The target is a bacterial acetyltransferase: MAGNTCIKCAIGIQIGSNCSISWNVTFMDSDFHPWSINGEVKETSSPIVVGDNVWIGNNVIILKGVTIGSGSIIGAGSVVTKNVPENTLVAGNPARIIHKEVSW

The starting binder is a nanobody, numbered sequentially along its chain: QVQLQESGGGLVQPGGSLRLSCAASGSFHNIVVIGWYRQVPGKERELVATIGRKGSTTFADSARGRFTISRGNAKNTVYLQMNNLKPEDTAVYYCWSLSLGREITETWGQGTQVTVSS

Predicted starting complex, target first:
């Protein structure tokens, strides 16, 4: 397994325990200034919330105000525009539900 | 690596049934979700149905109520039972899987043709 670990950000982003976050994940606010996982945060509205035990593939973009439910998987290259229920696999641009009740 | 091989396609009349099979080999124990997409020429592939490790299933609206998806006892084979087939179900059906190893990995089969016509 790649050595990705859960990353907690101080501003605008909350990430739960036991998350696996791959390379080039971008959190983007509504003013279209991309935010990359390097400690820089631009926040103008609702925070992004990631639950526990979430796996995020590489090159994923998550828009502001999105909540990703615990146990979910975000497929590589996805653009997440809406909340993701817990234990759900989403993928695509825009991300759509591929499978409910996923476990890993 | 995972390899996927489809079988079971063919020609069927409207209202008929077909069962597609997908055999997984290689590191298939890493698969967390497996299922079927289909593609009509000139259109993008669309999701049909998926099944998870614990047997939960998800269906596209077009398939709900007519198709079922199941997994064989050894968990390396997945079946798509297609009932009450309609001409709009004509497509190439692809087995697809998502694995969690070092990375998230998708694997596609080569496809099997399903044709629904009289």

Every structure and binding effect described here comes from computational prediction, not from measurement.

Think of T50L as a large downgrade to predicted binding. In the starting design, T50 of the binder's CDR2 loop hydrogen-bonds to the backbone of target I98 and to target H99, and also rests against that histidine. Leucine is bulkier and has no hydroxyl, so it probably forfeits the bonds while crowding the site. The variant cannot be placed reliably on the target and is dropped.

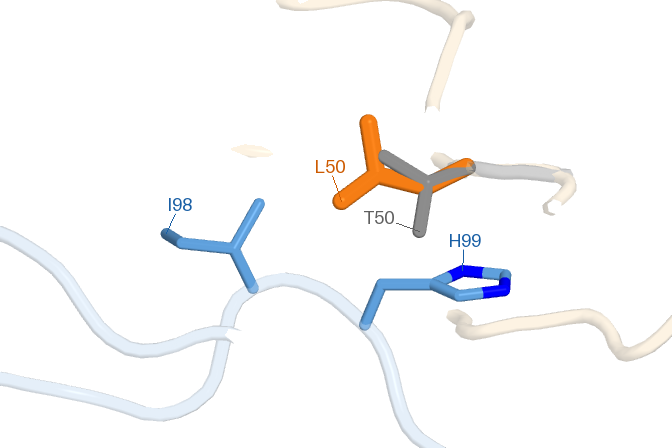
T50L is laid onto the earlier pose near target I98 and H99, with the old side chain gray, the new one orange and target residues blue. These views use one predicted model apiece and draw its polar contacts as dashes; the text goes by what most predictions agree on, which may be fewer bonds.

Predicted binding strength for the G52H variant seems far lower than for the starting design. Binder G52, also in CDR2, hydrogen-bonds to target H99 through its backbone. Glycine fits tight spaces and allows unusual backbone angles, and histidine may take away either advantage. No dependable pose emerges to show which, and glycine stays.

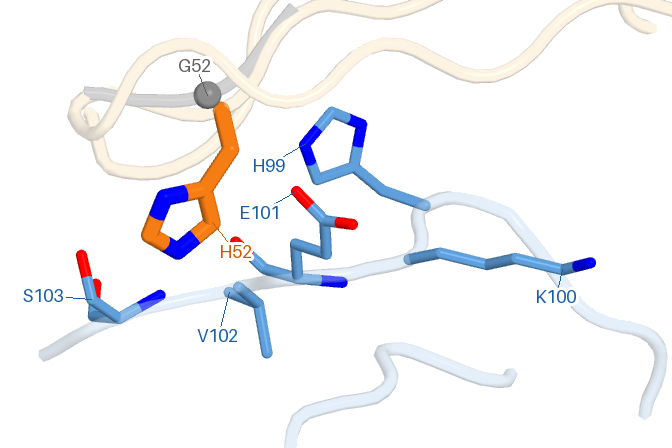
G52H is laid onto the earlier pose beside target H99 through S103.

Under S56I/G101I, modelled binding to the target is much worse. Binder S56 in CDR2 hydrogen-bonds to target H99 and the backbone of target E101, while binder G101 in CDR3 only grazes target W55. The variant has no trustworthy pose and is set aside. Losing the serine hydroxyl is a plausible cause, but the added bulk in CDR3 could matter too.

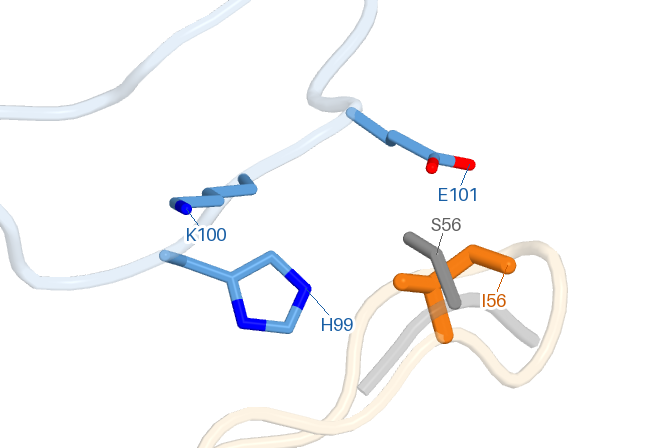
S56I is shown with target H99, K100 and E101.

What E103I produces is tighter predicted binding. The glutamate in the binder's CDR3 makes only glancing contact with target N58, whereas isoleucine settles against target W23. The gain likely comes from exchanging a poorly engaged charge for a hydrocarbon side chain that can cover an aromatic ring. This variant becomes the best design so far.

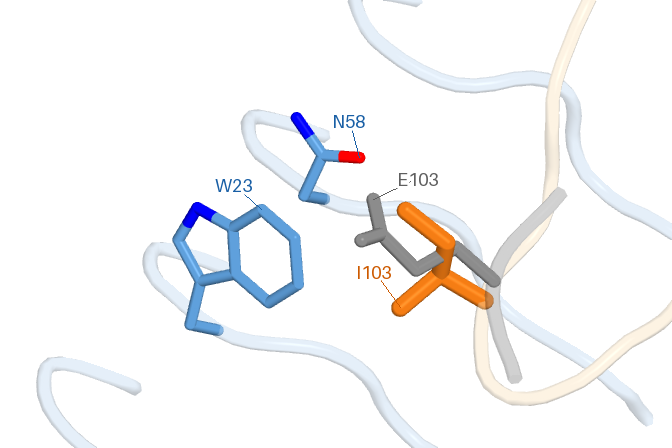
E103I is shown with target W23 and N58.

Under F28I/I104L, the computed affinity of this binder moves upward. Binder position 28, in CDR1, has no lasting contact with the target before or after. In CDR3, L104 lies against target W55 and G57, just as isoleucine does. Leucine's different branching may fit that surface better, but the contacts neither explain the gain nor say which mutation supplies it. Both are carried forward with E103I.

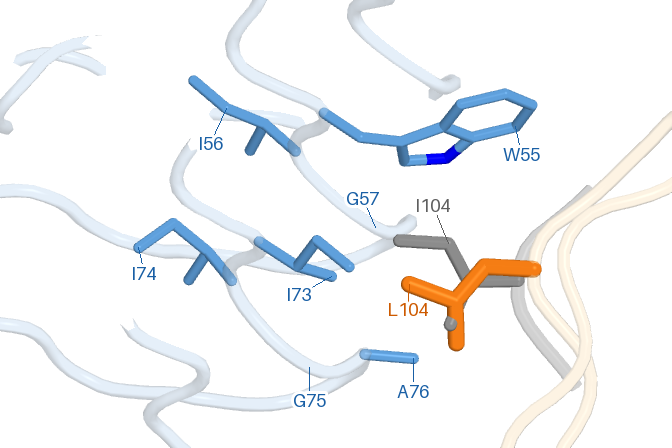
I104L is shown with target W55, G57 and their neighbors.

Think of H29R as a roughly neutral mutation for predicted binding. Neither histidine nor arginine at this binder CDR1 position engages the target steadily, so the longer, positively charged side chain presumably has no partner to attract or disturb. The best design so far keeps H29.

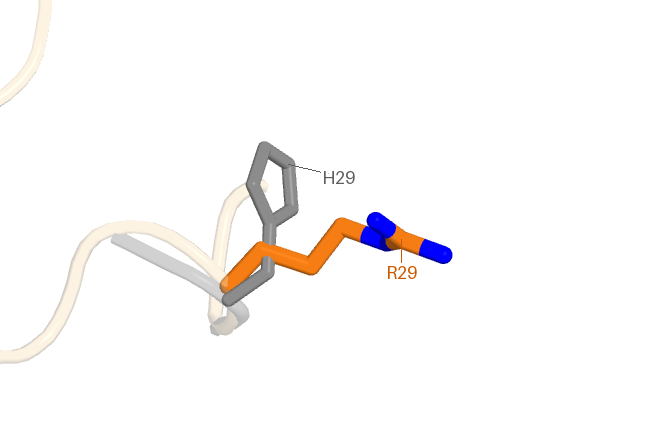
H29R is shown with no target residue close enough to draw.

Predicted binding strength for the I103E/L104I variant seems far lower than for the best design so far. These reversions leave F28I as the only change from the start. Binder position 103 gives up target W23, and binder V32 loses target W104, although binder I104 still meets target W55 and G57. F28I alone therefore appears unable to sustain the earlier gains, and both CDR3 mutations are retained.

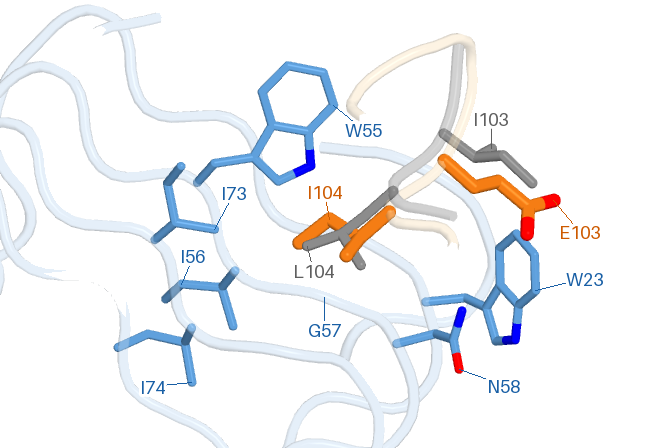
I103E/L104I is shown with target residues including W23, W55, G57 and N58.

Under R53T/S56V, modelled binding is much worse. In the binder's CDR2, R53 only brushes target S103 and W104, and threonine keeps just the light touch on S103. Valine at binder position 56 still leans on target E101 but lacks serine's hydrogen bonds to that residue's backbone and to target H99. Elsewhere, binder T58 gains a bond to target H99, and binder V32 loses target W104. The missing hydroxyl is again a suspect, though it is never tested alone. Neither mutation is kept.

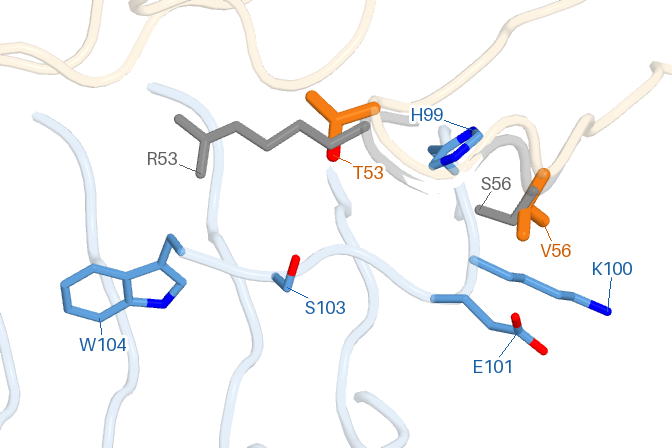
R53T/S56V is shown with target residues including H99, E101, S103 and W104.

What G55D/M104-bearing variant G55D/L104M produces is tighter predicted binding. Binder position 55 in CDR2 makes no steady contact as either glycine or aspartate. Binder M104 keeps leucine's contacts with target W55 and G57 and extends to target G75 and A76. A long, flexible, unbranched side chain plausibly suits the surface around these small residues, although an indirect contribution from the aspartate cannot be excluded. Both mutations join the best design so far.

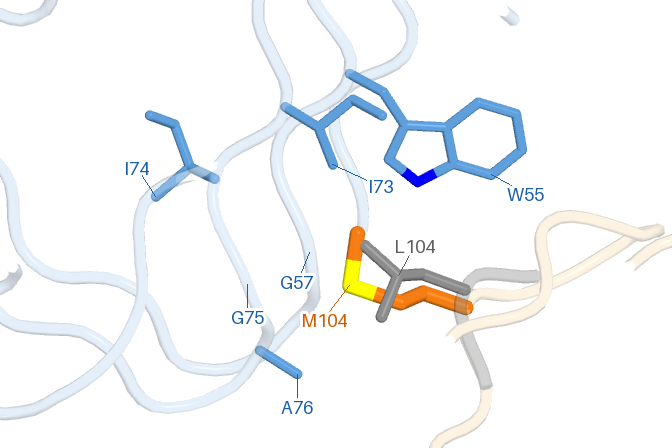
L104M is shown with target residues including W55, G57, G75 and A76.

Under G52K/G101L, the computed affinity moves sharply downward. Two binder glycines gain large side chains: G52, whose backbone bonds to target H99, and G101, which skims target W55. The variant finds no reliable pose and is discarded. The earlier G52H result suggests that position 52 could be enough to cause this, but the two effects cannot be separated here.

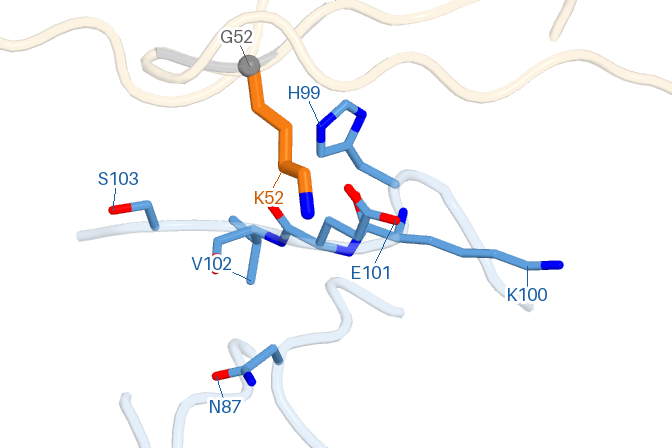
G52K is laid onto the earlier pose near target N87 and H99 through S103.

Think of G52H/L98I as a large downgrade to expected binding. Binder H52 presses against target H99 and V102 and bonds to the backbone of target S103, but glycine's backbone bond to H99 is gone. In CDR3, isoleucine at position 98 scarcely reaches target L89, which leucine contacts well. Binder V32 and K54 also lose target W104 and S103, respectively. New contacts at one residue can evidently come with losses around it, and neither mutation is kept.

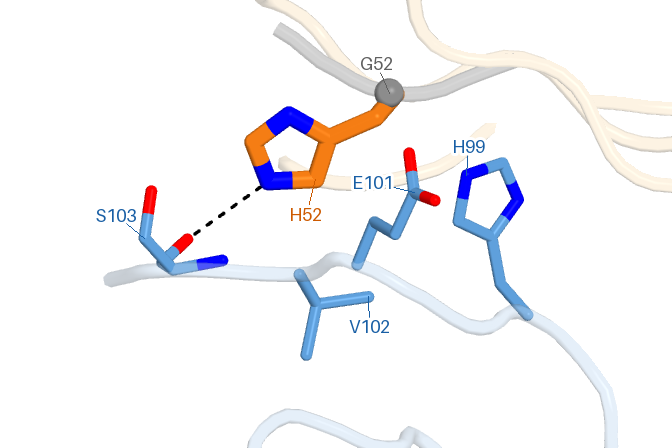
G52H is shown with target H99, E101, V102 and S103.

Predicted binding strength for the V33T/L100F variant seems far below that of the best design so far. Binder V33 in CDR1 sits against target L89 and H99, and binder L100 in CDR3 nestles among target W55, I73 and W104. Threonine may put a hydroxyl where a methyl group fits better, and phenylalanine's rigid ring may be too large. With no dependable pose, both ideas remain conjecture, and the pair is dropped.

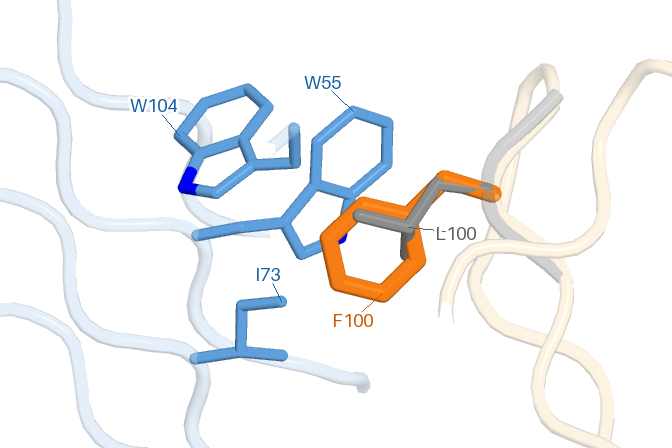
L100F is laid onto the earlier pose among target W55, I73 and W104.

Under T50W/G52S, modelled binding to the target is much worse. Both binder positions normally hydrogen-bond to target H99, and T50 also bonds to the backbone of target I98. Tryptophan replaces the hydroxyl with a large ring system, which probably crowds this region. The variant cannot be placed with confidence and is rejected, leaving open whether a small serine at position 52 would be tolerated alone.

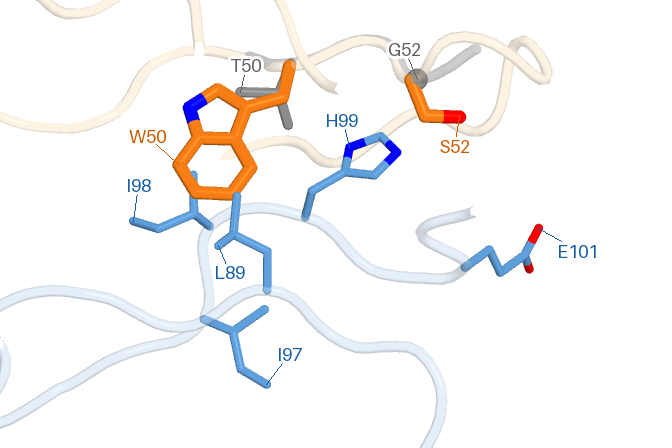
T50W/G52S is laid onto the earlier pose near target residues including L89, I98 and H99.

What I103E/M104L produces is weaker predicted binding. Binder E103 only brushes target W23, W55 and N58, in place of isoleucine's firm contact with W23. Binder L104 meets target W55, I73 and G75 but gives up G57 and A76, while binder L100 loses target I73. Poorer nonpolar packing across CDR3 is a reasonable reading, and the binder keeps I103 and M104.

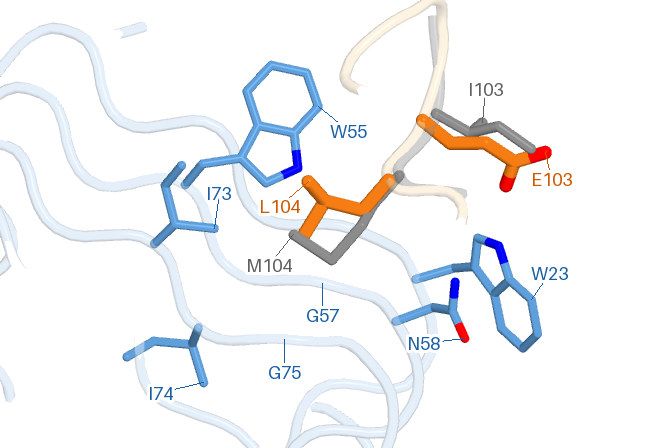
I103E/M104L is shown with target residues including W23, W55, I73 and G75.

Under M104P, the computed affinity falls steeply. Proline in the binder's CDR3 still contacts target W55 and G57 but does not reach target G75 or A76. Isoleucine and leucine have that same shorter reach in earlier designs, so lost packing may be only part of the explanation. Proline also restricts the backbone and removes its amide hydrogen, which could distort the loop. Methionine stays.

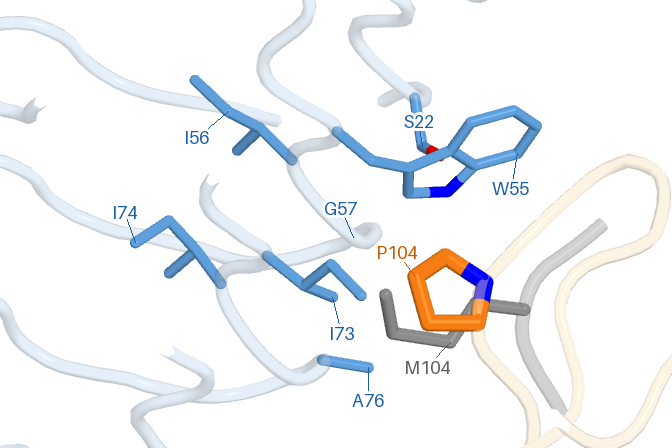
M104P is shown with target residues including W55, G57 and A76.

Think of W96L as a large downgrade to predicted binding. Binder W96, at the base of CDR3, lies against target I98. Leucine is hydrophobic too, but it is smaller and probably cannot replace the broad ring, either as a contact surface or as support for the loop. No reliable pose results, and tryptophan is retained.

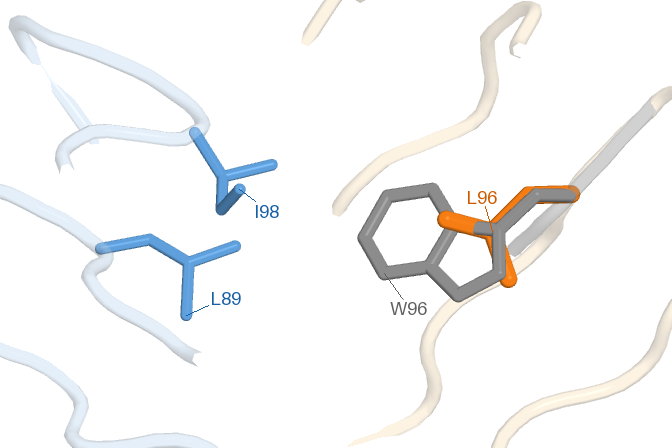
W96L is laid onto the earlier pose near target L89 and I98.

The best design overall carries F28I/G55D/E103I/I104M, has a confidently modelled interface, and is predicted to bind far better than the start: QVQLQESGGGLVQPGGSLRLSCAASGSIHNIVVIGWYRQVPGKERELVATIGRKDSTTFADSARGRFTISRGNAKNTVYLQMNNLKPEDTAVYYCWSLSLGRIMTETWGQGTQVTVSS

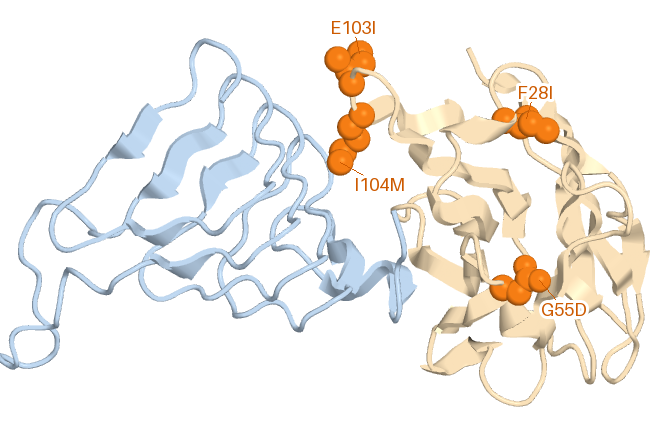
The final complex shows the target in pale blue and the binder in pale orange, with side chains that differ from the start as orange spheres.

The predictions favor a binder that surrounds target H99 and the nearby backbone with small, hydrogen-bonding CDR2 residues: hydroxyl-bearing T50, S56 and T58, and glycine at 52. Beside these, they favor nonpolar cover, with binder V33 and L98 on target L89, and binder L47 and the large aromatic W96 on target I98.

The target's tryptophans also appear to want aliphatic partners. Binder L100 fits among target W55, I73 and W104, binder V32 adds contact with that W104, and binder I103 covers target W23. A flexible methionine at binder position 104 reaches from target W55 to G75 and A76.

The predictions argue against bulk at binder positions 50 and 52, shrinking W96 to leucine, glutamate at 103 and proline at 104. Nonpolar replacements for binder S56 also look unfavorable, though that evidence comes only from paired mutations.